Substitutions in a minibinder against a RovC-like DNA binding domain

The target is the T6SS transcription factor RovC-like DNA binding domain-containing protein from Alphaproteobacteria, possibly one domain of it: MRTSAELDPDVADEAPTGDAITAYDEQHFVTYLRLLDAKAENADWKEVARIVLHRDPVAEELRSYRCWQSHLERAQWLSREGYKRLLEQAAANNA

The starting binder has 93 residues: DRIREEILENPEASPVSLGIALIFLNIETLLRAIERGALDGEELYRRAVELLEAAKRYRKYLSDGRKEWFDRVAERLERRAERAAELIRRRRQ

In silico complex, binder last:
Amino acid sequence: MRTSAELDPDVADEAPTGDAITAYDEQHFVTYLRLLDAKAENADWKEVARIVLHRDPVAEELRSYRCWQSHLERAQWLSREGYKRLLEQAAANNA
Amino acid sequence: DRIREEILENPEASPVSLGIALIFLNIETLLRAIERGALDGEELYRRAVELLEAAKRYRKYLSDGRKEWFDRVAERLERRAERAAELIRRRRQ
């Protein structure tokens, strides 16, 4: 049985932008949720990048920061606006 | 405090279940801010209630297993919201 988004998928250097839910987003919902949870707890971005995003902020600080920042911004957009797209899709598909 | 883990517990990734999970996380975030003493607690509370009502409108599109998950999480968020309302009331006194 097919179940869900990957629990620990490979992470791109930068998250998608724009108003549409992408396939990348669907594969990374758990990643996004983890980032939102860590932000709510004021976790150190370097630790989050290492654990959640599989980056090495010591070796590649700028690349790691951009990865963290872009994915956090995407997660925040999904939290505020993107979920509406998902619900609209569900209503349309069942209409 | 374990609500975020419970939201992730059911891995069925239909669009409606993911959209509702995001609503639930939004609600938890608002309630957490109230618990931490946010100055606009009444506005945050009203928004949390609005989001919960919005999620309830989409419950019918969930599979039976996700409806059980929905009910479990929603009940916990409602109880937490009641405590947040109590905190807001005490702070005005």

The site is mostly helical, with target F29, L33 and D37 in one stretch and target L78, S79, Y83, L87 and A90 in another. All structures and binding outcomes here are computational estimates, and none has been measured. Each mutant is made from and compared with the reference, the best design so far, which is initially the starting binder. Target residues are always introduced by the word target; all others are the binder's.

V16, in the binder's second helix, rests against target A90. What is the net effect of V16K on binding?

Result: A predicted net loss. The mutant cannot be placed confidently on the target, so its contacts are unknown. A long, charged lysine may be a poor match for this nonpolar spot.

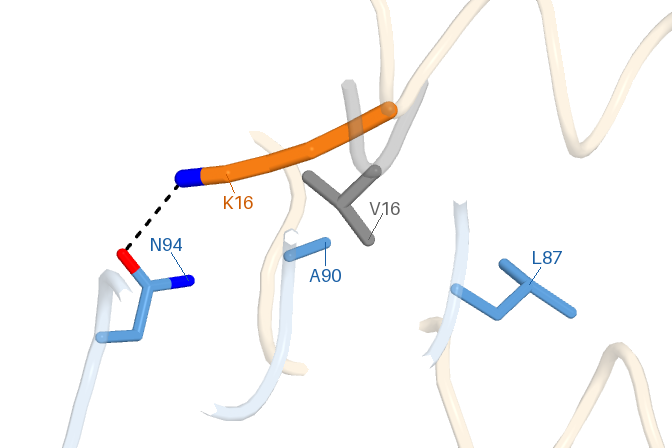
V16K near target L87, A90 and N94, with the old side chain gray, the new one orange and target residues blue. In every panel, a dashed line is a polar contact in that particular model; the text goes by what most predictions agree on, which may be fewer bonds.

Y58, in the third helix, lies against target L87. Does Y58F weaken binding?

Result: No, predicted binding looks unaffected, and the reference stays. F58 keeps the contact, although I23 loses its own with target L87. The ring seems sufficient without the hydroxyl.

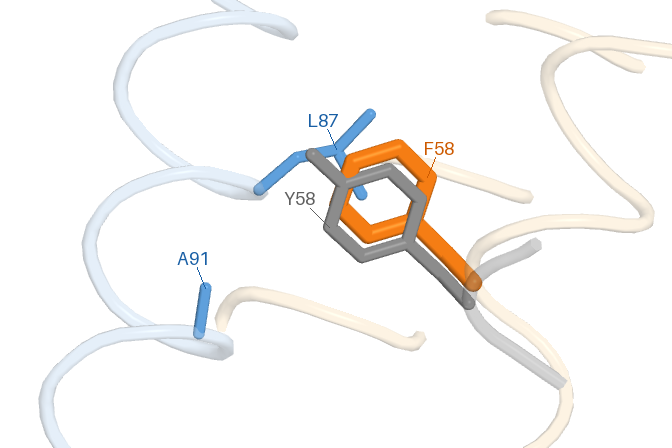
Y58F beside target L87 and A91.

A13 sits in a loop and has no steady contact with the target. Is binding diminished in the A13G mutant?

Result: No, it is predicted to be undiminished, and alanine is retained. Glycine also finds no steady partner, so removing the methyl group probably costs the interface little.

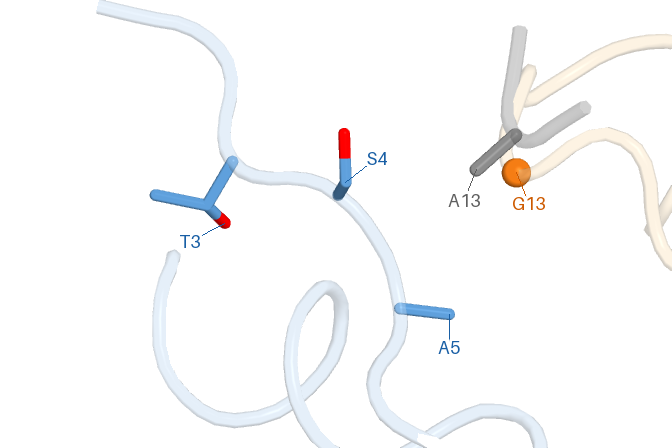
A13G near target T3, S4 and A5.

N26, in the second helix, sits against target S79 and hydrogen bonds with it, including with its backbone. How does N26Y affect recognition of the target?

Result: Recognition is predicted to suffer. No reliable bound arrangement emerges. A bulky tyrosine probably cannot reproduce the hydrogen bonds of the compact amide.

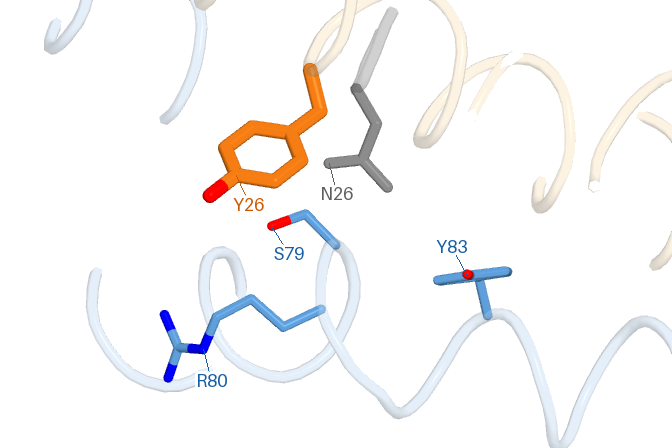
N26Y beside target S79, R80 and Y83.

G19, in the second helix, only grazes target Y83, L86 and L87. Does G19M weaken or strengthen the binder's grip?

Result: It weakens the predicted grip, and the binder's placement becomes uncertain. The helix may pass too close to the target here to fit a methionine.

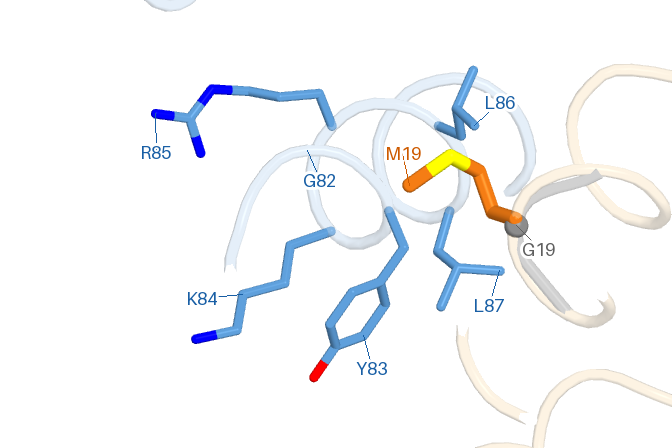
G19M laid onto the reference's pose, with target Y83, L86, L87 and their neighbors.

P11 is a loop residue without a steady target partner, while N26 hydrogen bonds to target S79. Will P11Y/N26R let the binder engage the target more strongly?

Result: No, it is expected to engage less strongly. The model offers no trustworthy contacts. Losing the asparagine's hydrogen bonds would fit with N26Y, but the substitution at position 11 could also contribute.

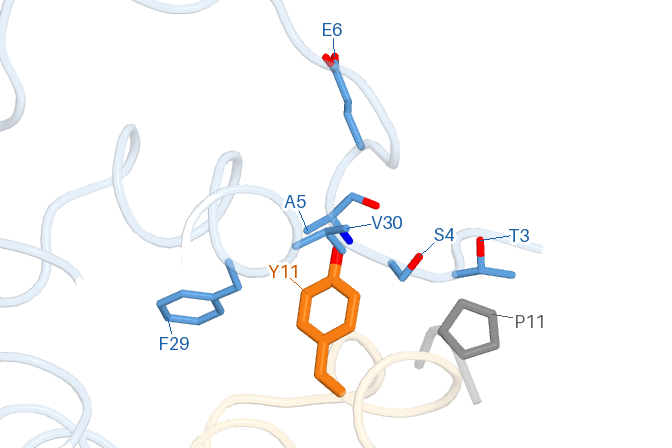
P11Y laid onto the reference's pose, near target T3 to E6, F29 and V30.

L18, in the second helix, touches target F29. What is the net effect on binding when the reference takes L18F?

Result: A large predicted gain, and this mutant becomes the reference. F18 nestles among target F29, Y32, L33, L78 and L86, and P15 now meets target F29 too. The broad ring appears to fill a hydrophobic pocket between the two stretches of the site.

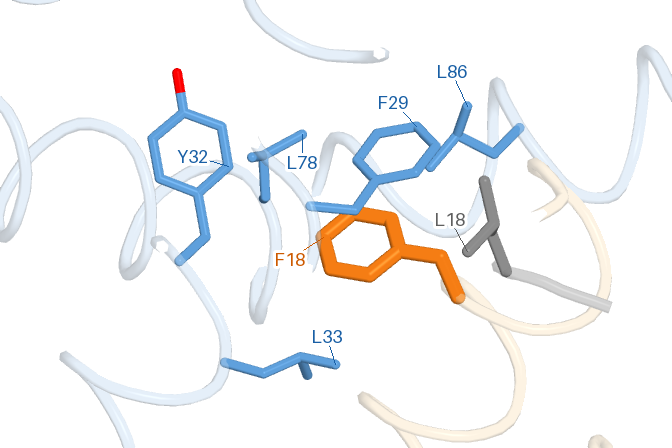
L18F among target F29, Y32, L33, L78 and L86.

In this reference, A13 brushes target R2, F29 and V30, and R32 in the second helix just reaches target A40 and E41. Does A13E/R32N weaken binding?

Result: No, computed binding is about the same, and neither substitution is kept. E13 only skims target S4 and A5, and N32 has no steady contact. Trading such marginal contacts probably matters little.

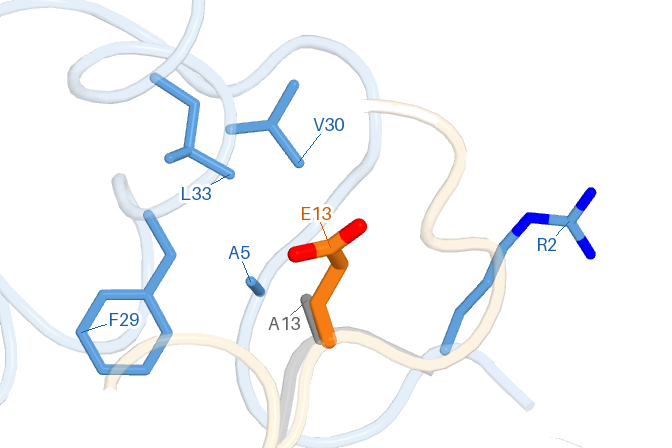
A13E near target R2, A5, F29, V30 and L33.

L22, in the second helix, lies against target L78, S79 and Y83. Is binding diminished in the L22V mutant?

Result: No, it is undiminished in the model, and the reference keeps leucine. The shorter valine gives up target L78 but holds target S79 and Y83, suggesting that the extra reach is dispensable.

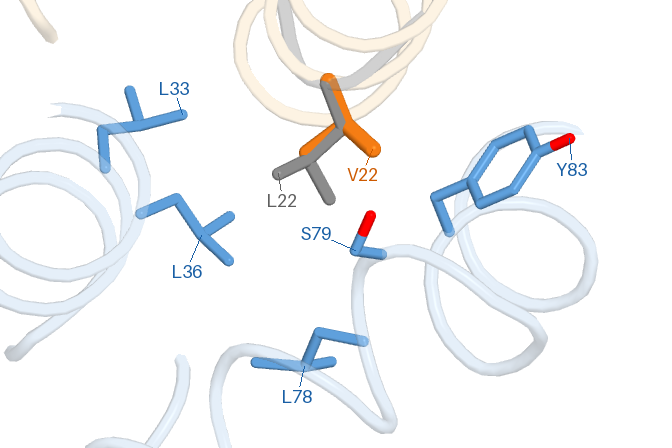
L22V with target L33, L36, L78, S79 and Y83.

A13 still makes only glancing contact with target R2, F29 and V30. What does A13V do to recognition of the target?

Result: Predicted recognition improves, and A13V joins the reference. V13 settles against target F29, and R4 gains a salt bridge to target E41. A branched nonpolar side chain can plausibly cover the aromatic ring in a way that glycine, alanine and glutamate do not.

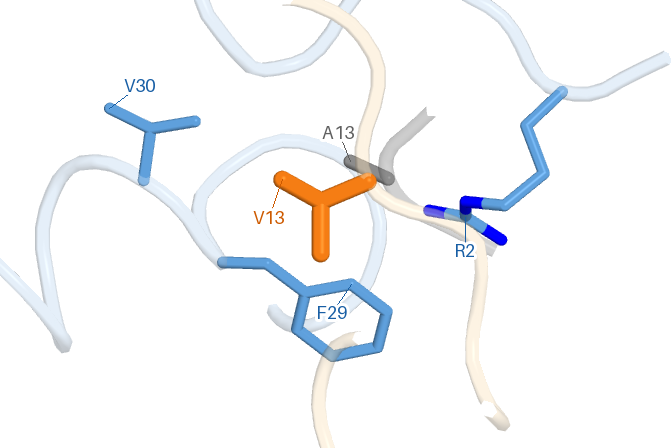
A13V beside target R2, F29 and V30.

D1, at the binder's amino terminus, has no steady target contact. R4, in the first helix, leans on target D37, hydrogen bonds to its backbone, and forms salt bridges with target D37 and E41. Does D1S/R4L weaken or strengthen the grip?

Result: It strengthens the modelled grip, and both substitutions are carried forward. S1 hydrogen bonds to target D37 through backbone and side chain, while L4 lies against target L33, R34 and D37. L8 moves from target L33 and D37 to target V30, and P11 meets target L7. The new packing and hydrogen bonds may outweigh the lost salt bridges, which are often worth little when exposed to water. Neither substitution can be credited alone.

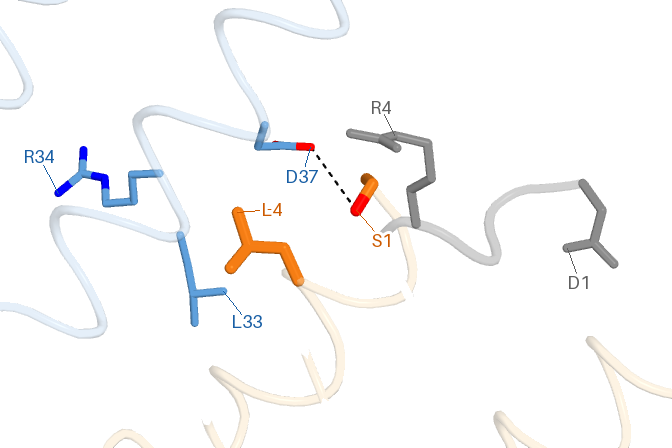
D1S/R4L with target L33, R34 and D37, the old binder laid onto the new pose.

F18 contacts target F29, Y32, L33, L78 and L86, and L22 contacts target L78, S79 and Y83. Will F18I/L22Y let the binder engage more strongly?

Result: No, far less strongly, according to the prediction. I18 retains only target F29 and L86, while Y22 adds target L33 and L36 to leucine's contacts. P11 loses target L7, and P15 loses target F29. A less filled pocket, crowding by tyrosine, or both could be responsible.

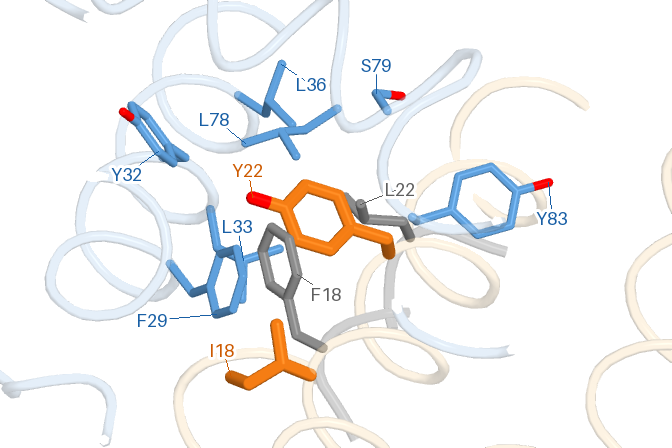
F18I/L22Y among target F29, Y32, L33, L36, L78, S79 and Y83.

I7, in the first helix, scarcely reaches target L33. What is the net effect of I7F on binding?

Result: A predicted net gain, making this mutant the reference. F7 rests on target L33, as A21 and L22 now do, and V13 gains target A5, although P11 loses target L7. The larger ring probably helps bury target L33 among nonpolar side chains.

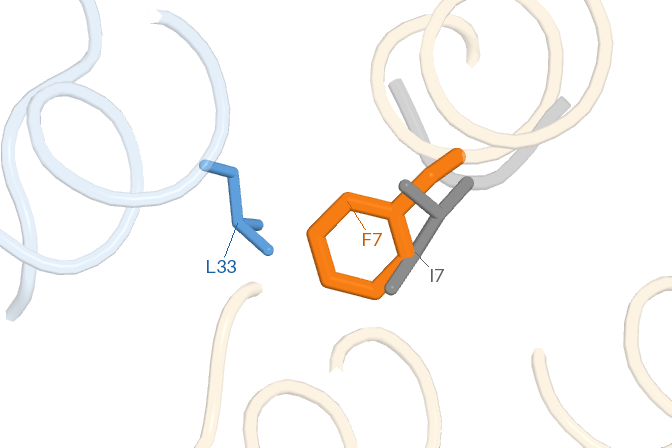
I7F beside target L33.

In the second helix, I23 touches target Y83 and L87, while L25 grazes target L33 and D37. Does I23W/L25R weaken binding?

Result: No, computed binding looks unaffected, and the pair is not kept. W23 has the same partners as isoleucine. R25 lies against target L36, hydrogen bonds to its backbone and forms a salt bridge with target D37. The cost of stripping water from these polar groups may offset the added contacts, or the substitutions may cancel.

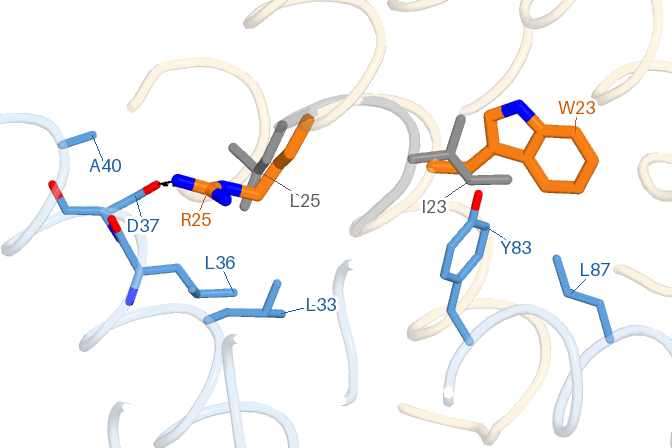
I23W/L25R with target L33, L36, D37, A40, Y83 and L87.

F18 occupies the pocket lined by target F29, Y32, L33, L78 and L86. Is binding diminished in the F18L mutant?

Result: Yes, predicted binding is greatly diminished. L18 misses target Y32 and L78. V16 also loses target L87 and A21 loses target L33, while P15 gains target L86. The outcome mirrors L18F and suggests that phenylalanine fits this pocket better than leucine.

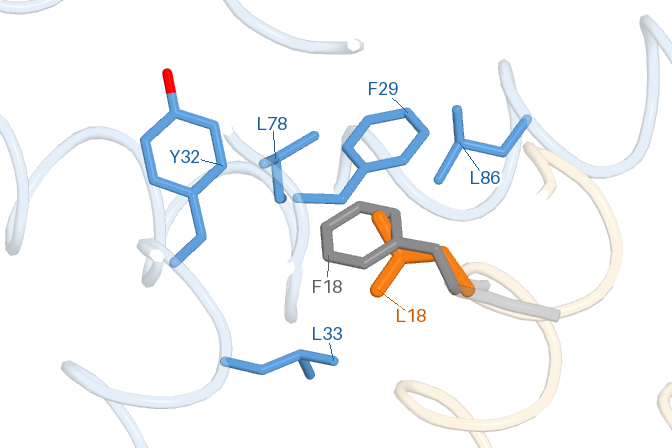
F18L among target F29, Y32, L33, L78 and L86.

The reference keeps F18 and its pocket contacts. How does F18V affect recognition of the target?

Result: Predicted recognition looks essentially the same, and phenylalanine stays. V18 touches only target F29 and L86, P15 shifts from target F29 to target L86, and V16 loses target L87. The contacts do not explain why valine is tolerated when leucine is not, so pocket filling cannot be the whole story.

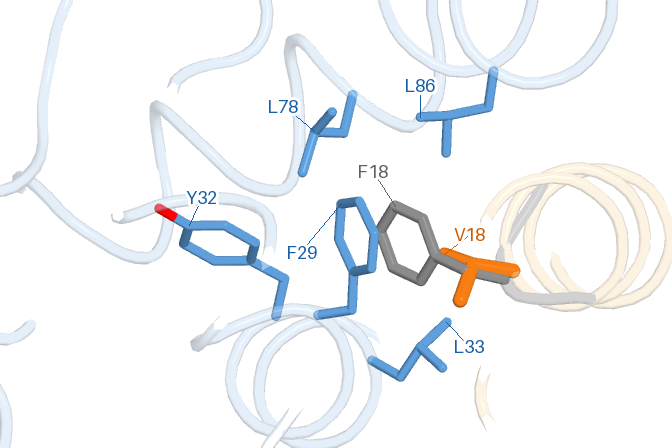
F18V among target F29, Y32, L33, L78 and L86.

G19 lightly brushes target Y83 and L87, while L22 rests against target L33, L78, S79 and Y83. Does G19A/L22V weaken or strengthen the grip?

Result: It strengthens the predicted grip, and both substitutions enter the reference. A19 fits against target Y83 and L87, while V22 keeps only target S79 and Y83, and V16 loses target L87. Since L22V alone is neutral on an earlier reference, alanine is the likelier contributor, though the two may cooperate. Its methyl group may fill a gap too small for methionine, and alanine also favors a helix more than glycine does.

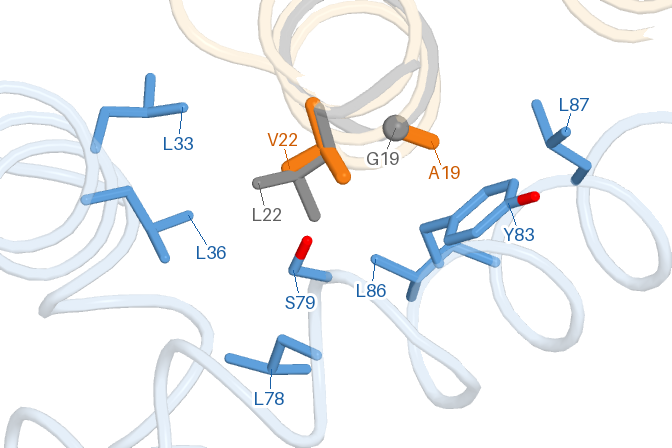
G19A/L22V with target L33, L36, L78, S79, Y83, L86 and L87.

The best design overall carries D1S/R4L/I7F/A13V/L18F/G19A/L22V. It ranks far above the start in predicted binding, with a confidently modelled interface: SRILEEFLENPEVSPVSFAIAVIFLNIETLLRAIERGALDGEELYRRAVELLEAAKRYRKYLSDGRKEWFDRVAERLERRAERAAELIRRRRQ

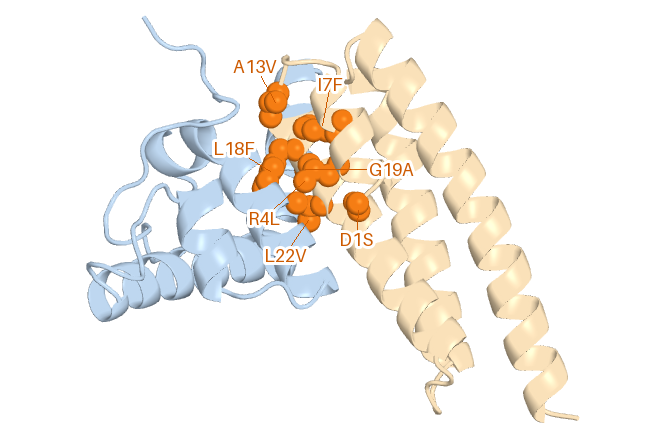
The final complex, with the target pale blue, the binder pale orange and the side chains that differ from the start as orange spheres.

The predictions favor a binder that covers this target's hydrophobic surface with closely fitted nonpolar side chains. Phenylalanine at position 18, among target F29, Y32, L33, L78 and L86, does far better than leucine, although valine is unexpectedly tolerated. Phenylalanine at 7 suits target L33, and valine at 13 suits target F29. Alanine at 19 with valine at 22 suits the surface around target Y83, and either tyrosine or phenylalanine at 58 serves against target L87.

The favored polar contacts are hydrogen bonds from short side chains: asparagine at 26 to target S79, and serine at 1, tested only with leucine at 4, to target D37. The predictions argue against lysine at 16, methionine at 19, tyrosine at 26, and the pairs P11Y/N26R and F18I/L22Y. Extra bulk or an extra salt bridge does not reliably improve predicted binding.